Interface mutations in a minibinder against PhnH

The site on the phosphonate C-P lyase system protein PhnH from Breoghania posed a problem of mixed chemistry. A largely nonpolar helical surface lay beside loops carrying acidic, basic, aromatic and proline residues, so a binder had to cover hydrophobic groups without stranding polar ones away from water. Variants of a 78-residue minibinder were each compared with the best design so far, termed the reference. All structures and binding outcomes were computed, not measured.

Target sequence: MTASAQSFTGGFSAPVFDSQATFRAVLDALARPGMIVPLAARTHPPKPLPPLAADILCALADQDTPVLFSAAPGGSTVVADWLRFQTGAPVTNDAGAASFAVAADLKHLPALSQFPQGTPEYPDRSTTIIVPLSSLTGGDPVTLSGPGIKGTRTFAPKGLSAGFWEQAAANHAQYPRGVDLIFVSAIAIAALPRSTTIGKGEA

Starting binder sequence: SNYSLTVEIVGEDEDNGGAYYGYANLDGKFYMMQVWRKNDKYYLDITVPSSKMTKEKIDDILDEIKKELDLEDLELIR

Predicted structure:
């Protein structure tokens, strides 16, 4: 199979239905930050693009929303062609131009501050960053509070890079500007919108 | 305006100041949102994937939410 032929396969089988199901899961996750929302992947993207990241992009990205794909060297051309075909979105290496980013290799993801943060007129013009992880539980916990959280919520995703929570806290400190985060595993999603307060939560 | 708009409130969260959550559908493109209640005032927070919003679209969303929730005032959170 050629790269272009591979780009034609693995998208949504029932795009309207599949997009709506994915959209609802993302809505629920953003409405209740840190809540683990189960979701079965509906796409079969080329590696190293994780399936639930691909599902979210197929549901939400389009020709007006450039996508940055952060991966280990040598693996991005097939993914870029697939994303262009399946979503219609431009694929960019410029963090400042990205509407979506996928941190397939978190150590190569630009700092959160390098992405669009919104403007005083339009604070909602910012990047949504998709962070694939091995698990959304079992890591070092933080304590979340704010809209959509009754009291506090413990969130303990596994596999984040050193300094990630410092970046996420700095991101929240500029609310209502900043970026939004969606964490994905093989079987679930969780979100951390910029409105969520992050405390130093020890177990 | 020269686009279609529907707004749907899909839930209410009474915790942490009370919130409604939902979405706007503008010509088939979806925008996620919350409506906060703080000190008897209501605020719209659009937590959208980086699709552009215009002032006209934001104003129309505000108007539709005010109708749906029977609110006197609603402001975009800034």
């Amino acid at each position: 199979m050629t790269a272009s032929a591979q780009s034609f396969t693995g998208g949504f089988s029932a795009p309207v239905f599949d997009s709506q199901a994915t959209f609802r899961a993302v809505l629920d996750a953003l409405a209740r930050p840190g809540m683990i929302v189960p979701l079965a992947a509906r796409t079969h993207p080329p590696k190293p693009l994780p399936p639930l990241a691909a599902d979210i992009l197929c549901a939400l990205a389009d020709q007006d929303t450039p996508v940055l794909f952060s991966a280990a060297p040598g693996g991005s051309t097939v993914v870029a062609d697939w994303l262009r075909f399946q979503t219609g979105a431009p694929v960019t290496n410029d963090a400042g131009a990205a509407s979506f980013a996928v941190a397939a290799d978190l150590k190569h993801l630009p700092a959160l501050s390098q992405f669009p943060q919104g403007t005083p007129e339009y604070p909602d013009r910012s990047t949504t960053i998709i962070v694939p992880l091995s698990s959304l539980t079992g890591g070092d916990p933080v304590t979340l509070s704010g809209p959509g959280i009754k009291g506090t919520r413990t969130f303990a995703p596994k596999g984040l890079s050193a300094g990630f929570w410092e970046q996420a806290a700095a991101n929240h400190a500029q609310y209502p500007r900043g970026v939004d985060l969606i964490f994905v595993s093989a079987i679930a999603i969780a979100a951390l919108p910029r409105s969520t307060t992050i405390g130093k939560g020890e177990a | 305006s020269n686009y279609s708009l529907t707004v749907e409130i899909v839930g209410e969260d009474e915790d942490n100041g009370g919130a409604y959550y939902g979405y706007a559908n503008l010509d088939g493109k979806f925008y996620m949102m919350q409506v906060w209640r703080k000190n008897d005032k209501y605020y719209l927070d659009i937590t959208v994937p980086s699709s552009k919003m215009t002032k006209e679209k934001i104003d129309d969303i505000l108007d539709e939410i005010k109708k749906e929730l029977d609110l006197e005032d609603l402001e975009l959170i800034r």

With T47D, the binder was predicted to rank far below the starting reference. Binder T47, in strand 4, had only grazed target L30, and the variant could not be placed on the target with confidence. Aspartate may have brought a charge that was costly to bury or was repelled by nearby target D180, but without a reliable pose this remained an inference.

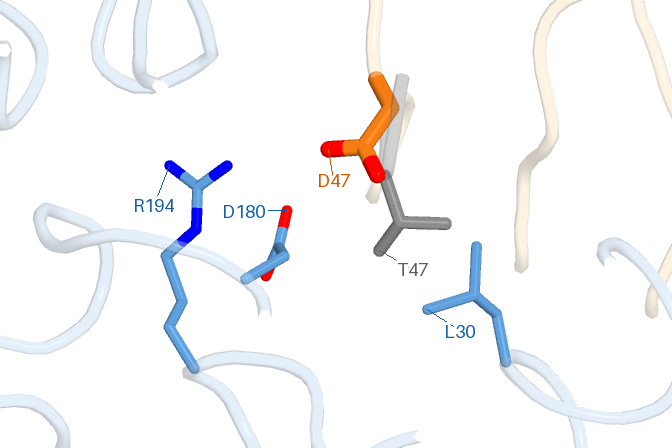
T47D laid onto the reference pose, with the old side chain in gray, the new one in orange and target L30, D180 and R194 in blue. Each close-up shows one of several predicted models, with close polar atoms joined by dashes; only those that persist from model to model count as bonds in the text.

When M53D was made, predicted binding stayed about the same. Binder M53, in a loop, had formed a backbone hydrogen bond to target R125, whereas D53 kept no consistent contact. Binder S50 also lost contacts with target S99 and S126, and binder K55 replaced I58 against target Y122. The region appeared to tolerate rearrangement, and the reference was unchanged.

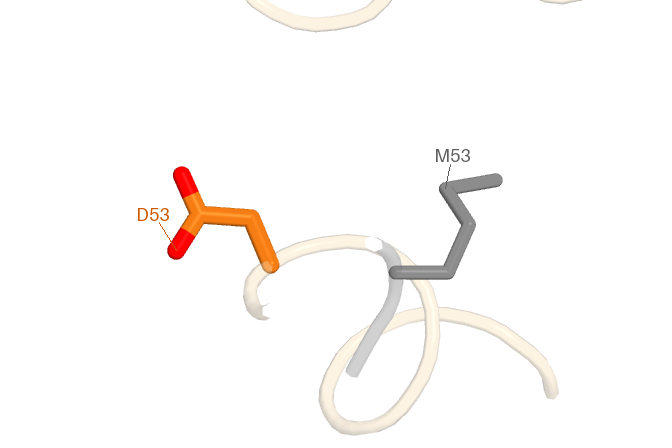
M53D, with the earlier binder laid onto the new pose and no target residue near enough to draw.

D15V was about neutral for predicted binding. At this binder loop position, both aspartate and valine rested against target K150, suggesting that the negative charge contributed little. In another binder loop, S51 and K52 gained contacts with target D64 while S50 lost those with target S99 and S126. The mutation was not retained.

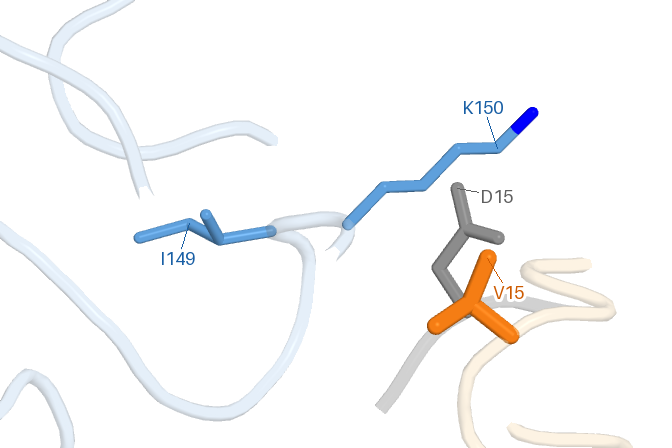
D15V with target I149 and K150.

Under W36I, the computed affinity moved upward. Binder W36, in strand 3, had packed against target P147, and isoleucine kept that contact. The smaller aliphatic side chain may have fitted against the proline ring more easily than the bulky indole, although the contacts alone did not explain the gain. This variant became the reference.

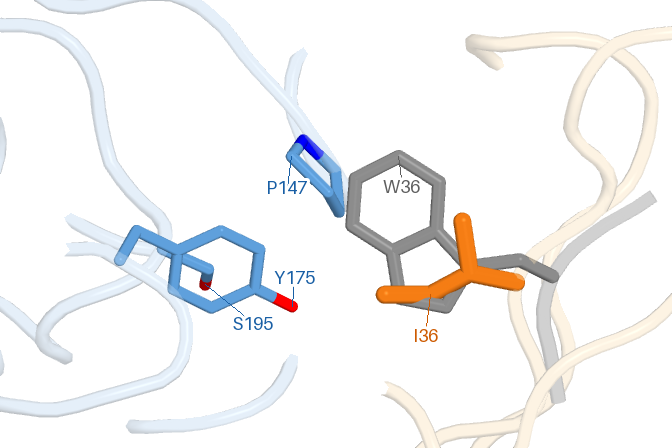
W36I with target P147, Y175 and S195.

According to the prediction, K29E left the binder about as good at holding the target. Binder K29, in strand 3, had formed a salt bridge with target D62, and glutamate found no lasting partner. Tolerance of this charge reversal suggested that the bridge was worth little overall, as is common when water competes for an ion pair. Lysine was kept.

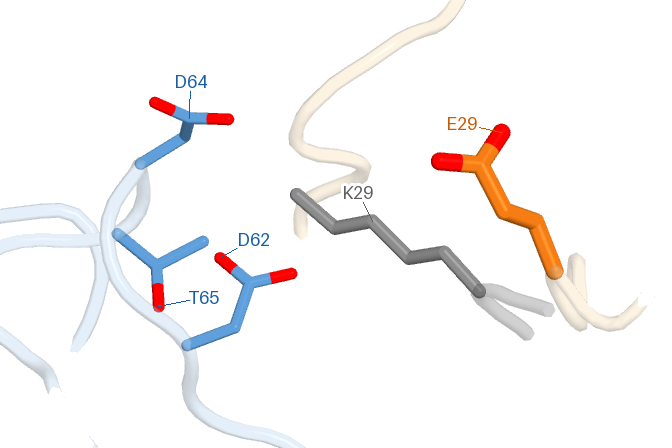
K29E with target D62, D64 and T65.

With T47K, the binder was expected to rank far below the reference. Binder T47 had lain at the edge of contact with target L30, T128, D180 and R194, and the lysine variant yielded no dependable pose. Since both charge signs had now fared poorly, simple repulsion was an insufficient explanation. More plausibly, this confined position suited a small, uncharged side chain.

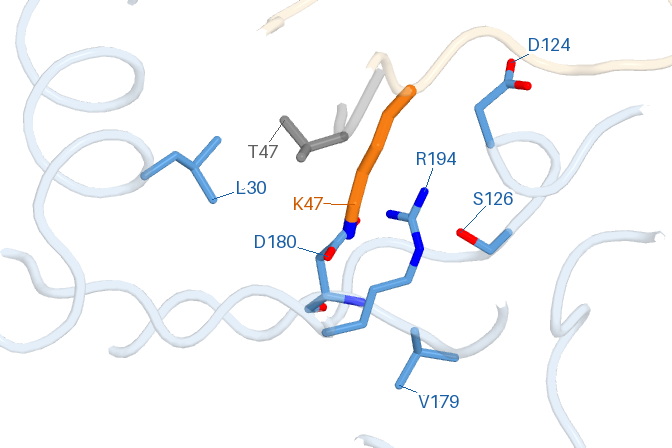
T47K laid onto the reference pose, with target L30, D124, S126, V179, D180 and R194.

When D15S was introduced, modelled binding stayed essentially put. Binder D15 only brushed target K150 in this reference, while S15 formed a main-chain hydrogen bond with the backbone of that residue. Neighbouring binder N16 also came against target G148. These additions brought no evident advantage, and the mutation was set aside.

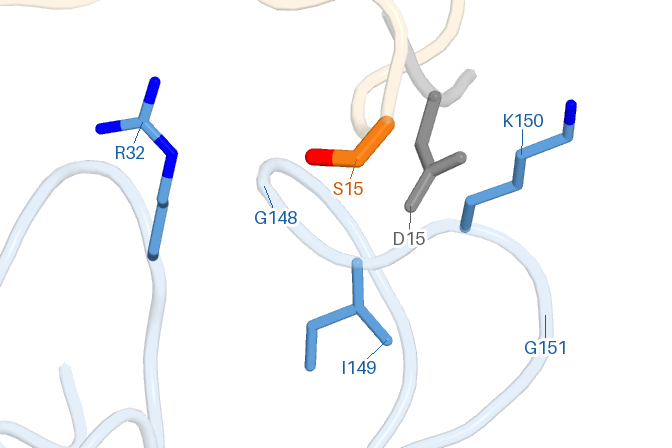
D15S with target R32, G148, I149, K150 and G151.

I46Y was favorable for predicted binding. Binder I46, in strand 4, had packed against target D124 and made a backbone hydrogen bond to target R194. Tyrosine kept only the packing, and binder R78 lost its hydrogen bond to the backbone of target P120. The contacts therefore did not account for the improvement, though a broad ring with a polar tip may have suited this partly polar surface. The reference now carried W36I+I46Y.

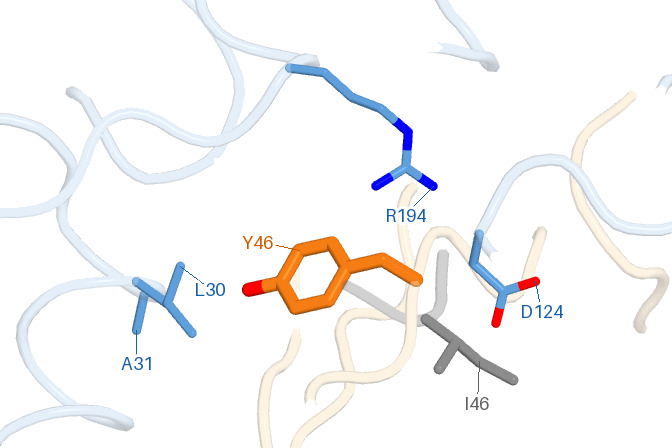
I46Y with target L30, A31, D124 and R194.

Under K29Y, the predicted affinity moved downward. The salt bridge from binder position 29 to target D62 gave way to a glancing contact, but glutamate had lost the same bridge without penalty. The aromatic ring may instead have disturbed how the binder sat: binder M32 and V48 lost their packing against target L60 and L30, respectively, and binder K52 left target R125 to pair with target D64. The reference was retained.

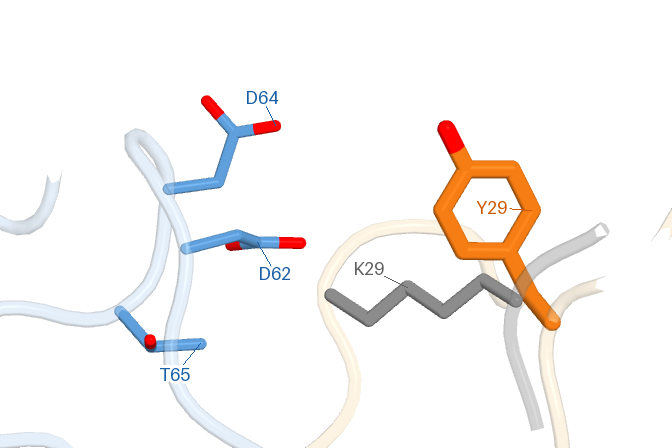
K29Y with target D62, D64 and T65.

According to the prediction, L76Y made the binder better at holding the target. Binder L76, in the C-terminal loop, had scarcely reached target E121 and P123. Tyrosine lay against target Y122, P123 and D124 and hydrogen-bonded to D124, while binder R78 gained packing against target E121. A ring able to cover the loop and also supply a polar partner probably explained the gain. The reference became W36I+I46Y+L76Y.

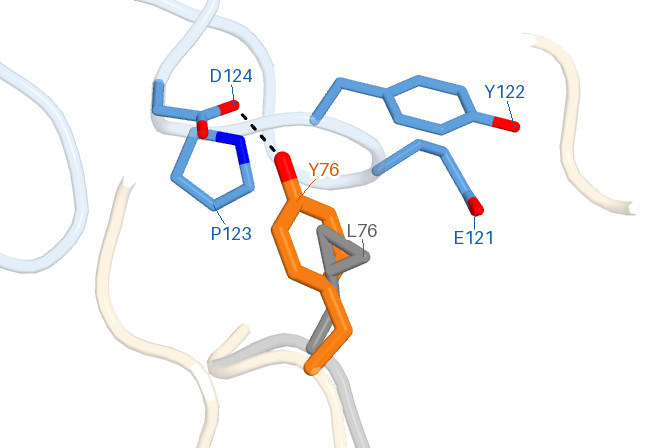
L76Y with target E121, Y122, P123 and D124.

With Y46L, the binder was predicted to rank below the reference. By this stage binder Y46 formed a hydrogen bond to the backbone of target L30. Leucine instead reproduced the earlier isoleucine contacts with target D124 and R194, and binder T47 lost its hydrogen bonds to target D124. A new salt bridge between binder D45 and target R194 evidently did not compensate. Both aliphatic residues had thus trailed tyrosine, consistent with a role for its ring or hydroxyl, and Y46 was kept.

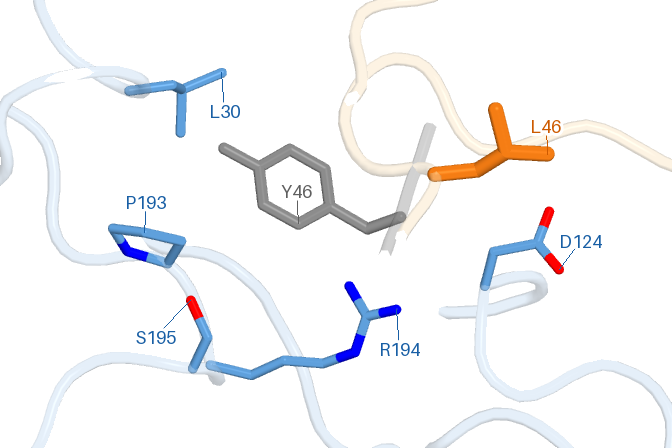
Y46L with target L30, D124, P193, R194 and S195.

When D45L was made, computed binding went down sharply. Binder D45, in strand 4, had both packed against and hydrogen-bonded to target Y175. Leucine, whose side chain cannot accept a hydrogen bond, made only marginal contact with target P123 and P176. Binder Y21 also lost its packing with target L27 and its hydrogen bond to target R32, and binder T47 lost its backbone bond to target D124. Aspartate may therefore have helped align the wider interface, and it was retained.

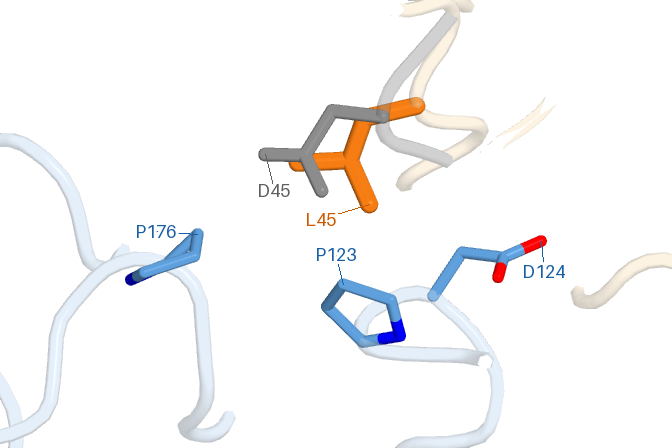
D45L, with the earlier binder laid onto the new pose, beside target P123, D124 and P176.

Y76R was strongly unfavorable for predicted binding. Arginine exchanged all the contacts of binder Y76 with target Y122, P123 and D124 for a hydrogen bond to the backbone of target E121. Binder Y21 switched partners, and binder T47 again lost its backbone bond to target D124. Despite the nearby acidic groups, a flexible cation was apparently a poor substitute for the aromatic ring. The reference stood.

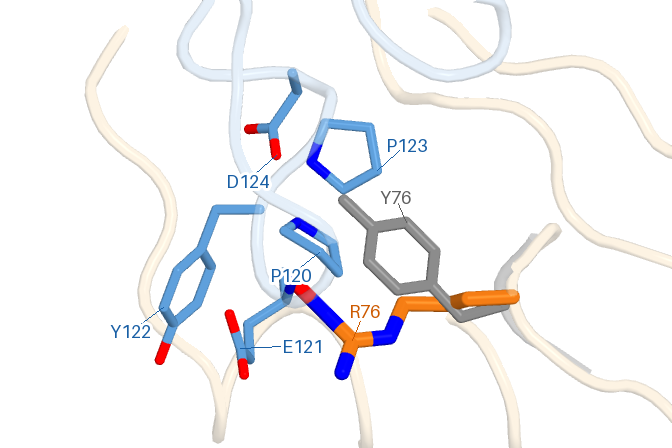
Y76R with target P120, E121, Y122, P123 and D124.

Under N16D, the modelled affinity declined. Binder N16, in a loop, had shared a backbone-to-backbone hydrogen bond with target G148, whereas D16 had no stable contact. Because that bond did not involve the side chain, the effect was probably indirect: another negative charge after binder E12, D13, E14 and D15 may have shifted the loop. Asparagine was kept.

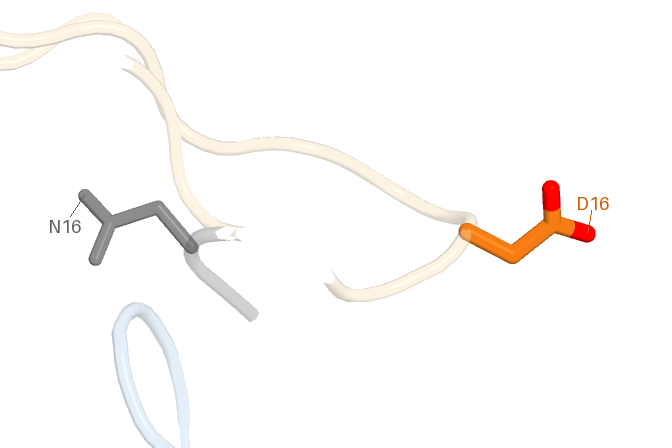
N16D, with the earlier binder laid onto the new pose and no target residue within drawing range.

According to the prediction, D13F made the binder no appreciably better or worse at holding the target. Binder loop residue D13 had paired with target R32 in the starting design but had no persistent contact in this reference. Phenylalanine packed against target G148, and binder D15 gained contacts with target G148 and I149, while binder S50 and S51 lost theirs with target R125. These changes may have cancelled, and the mutation was not adopted.

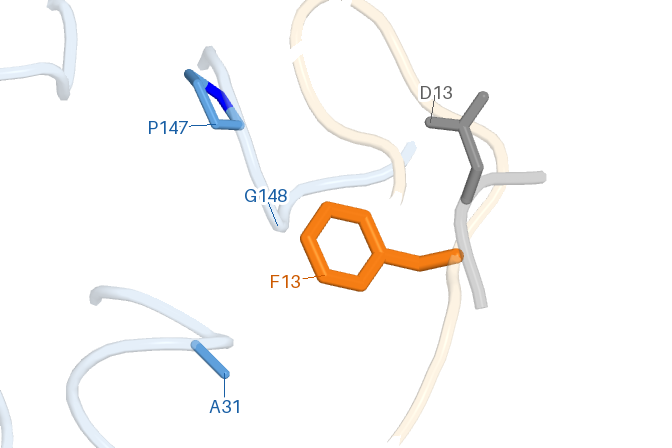
D13F with target A31, P147 and G148.

The best design overall was W36I+I46Y+L76Y. It ranked far above the start in predicted binding, and its interface was modelled with confidence.

Final binder sequence: SNYSLTVEIVGEDEDNGGAYYGYANLDGKFYMMQVIRKNDKYYLDYTVPSSKMTKEKIDDILDEIKKELDLEDLEYIR

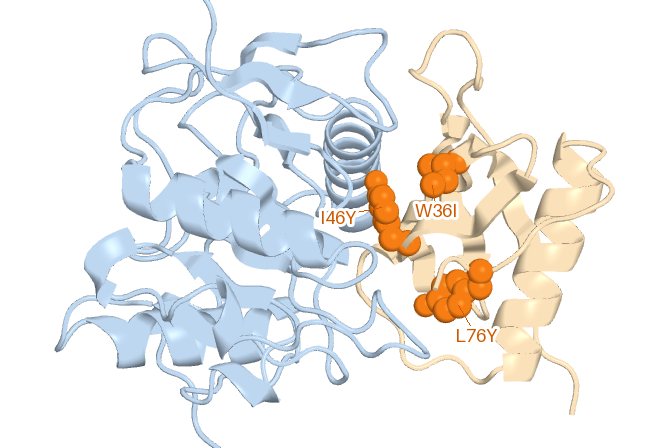
The whole final complex, with the target in pale blue, the binder in pale orange and the side chains of W36I+I46Y+L76Y as orange spheres.

Taken together, the predictions favored an interface carried by binder strand 4 and the C-terminal loop. They preferred aspartate at binder position 45 to pair with target Y175, tyrosine at 46 near the backbone of target L30, and small, neutral threonine at 47 beside target D124. They also favored tyrosine at binder position 76 across target Y122 to D124, compact isoleucine at 36 against target P147, and neutral asparagine at 16 beside target G148. Binder Y21, Y23, F30 and M32 covered the nonpolar helical surface, although their importance was not tested by mutation.

The substitutions most to be avoided in the binder, by these predictions, were a charge of either sign at 47, leucine at 45 and arginine at 76. Leucine at 46, aspartate at 16 and tyrosine at 29 carried smaller but clear penalties. Binder positions 13, 15 and 53 tolerated the replacements tried, as position 29 did glutamate, but none of these improved predicted binding.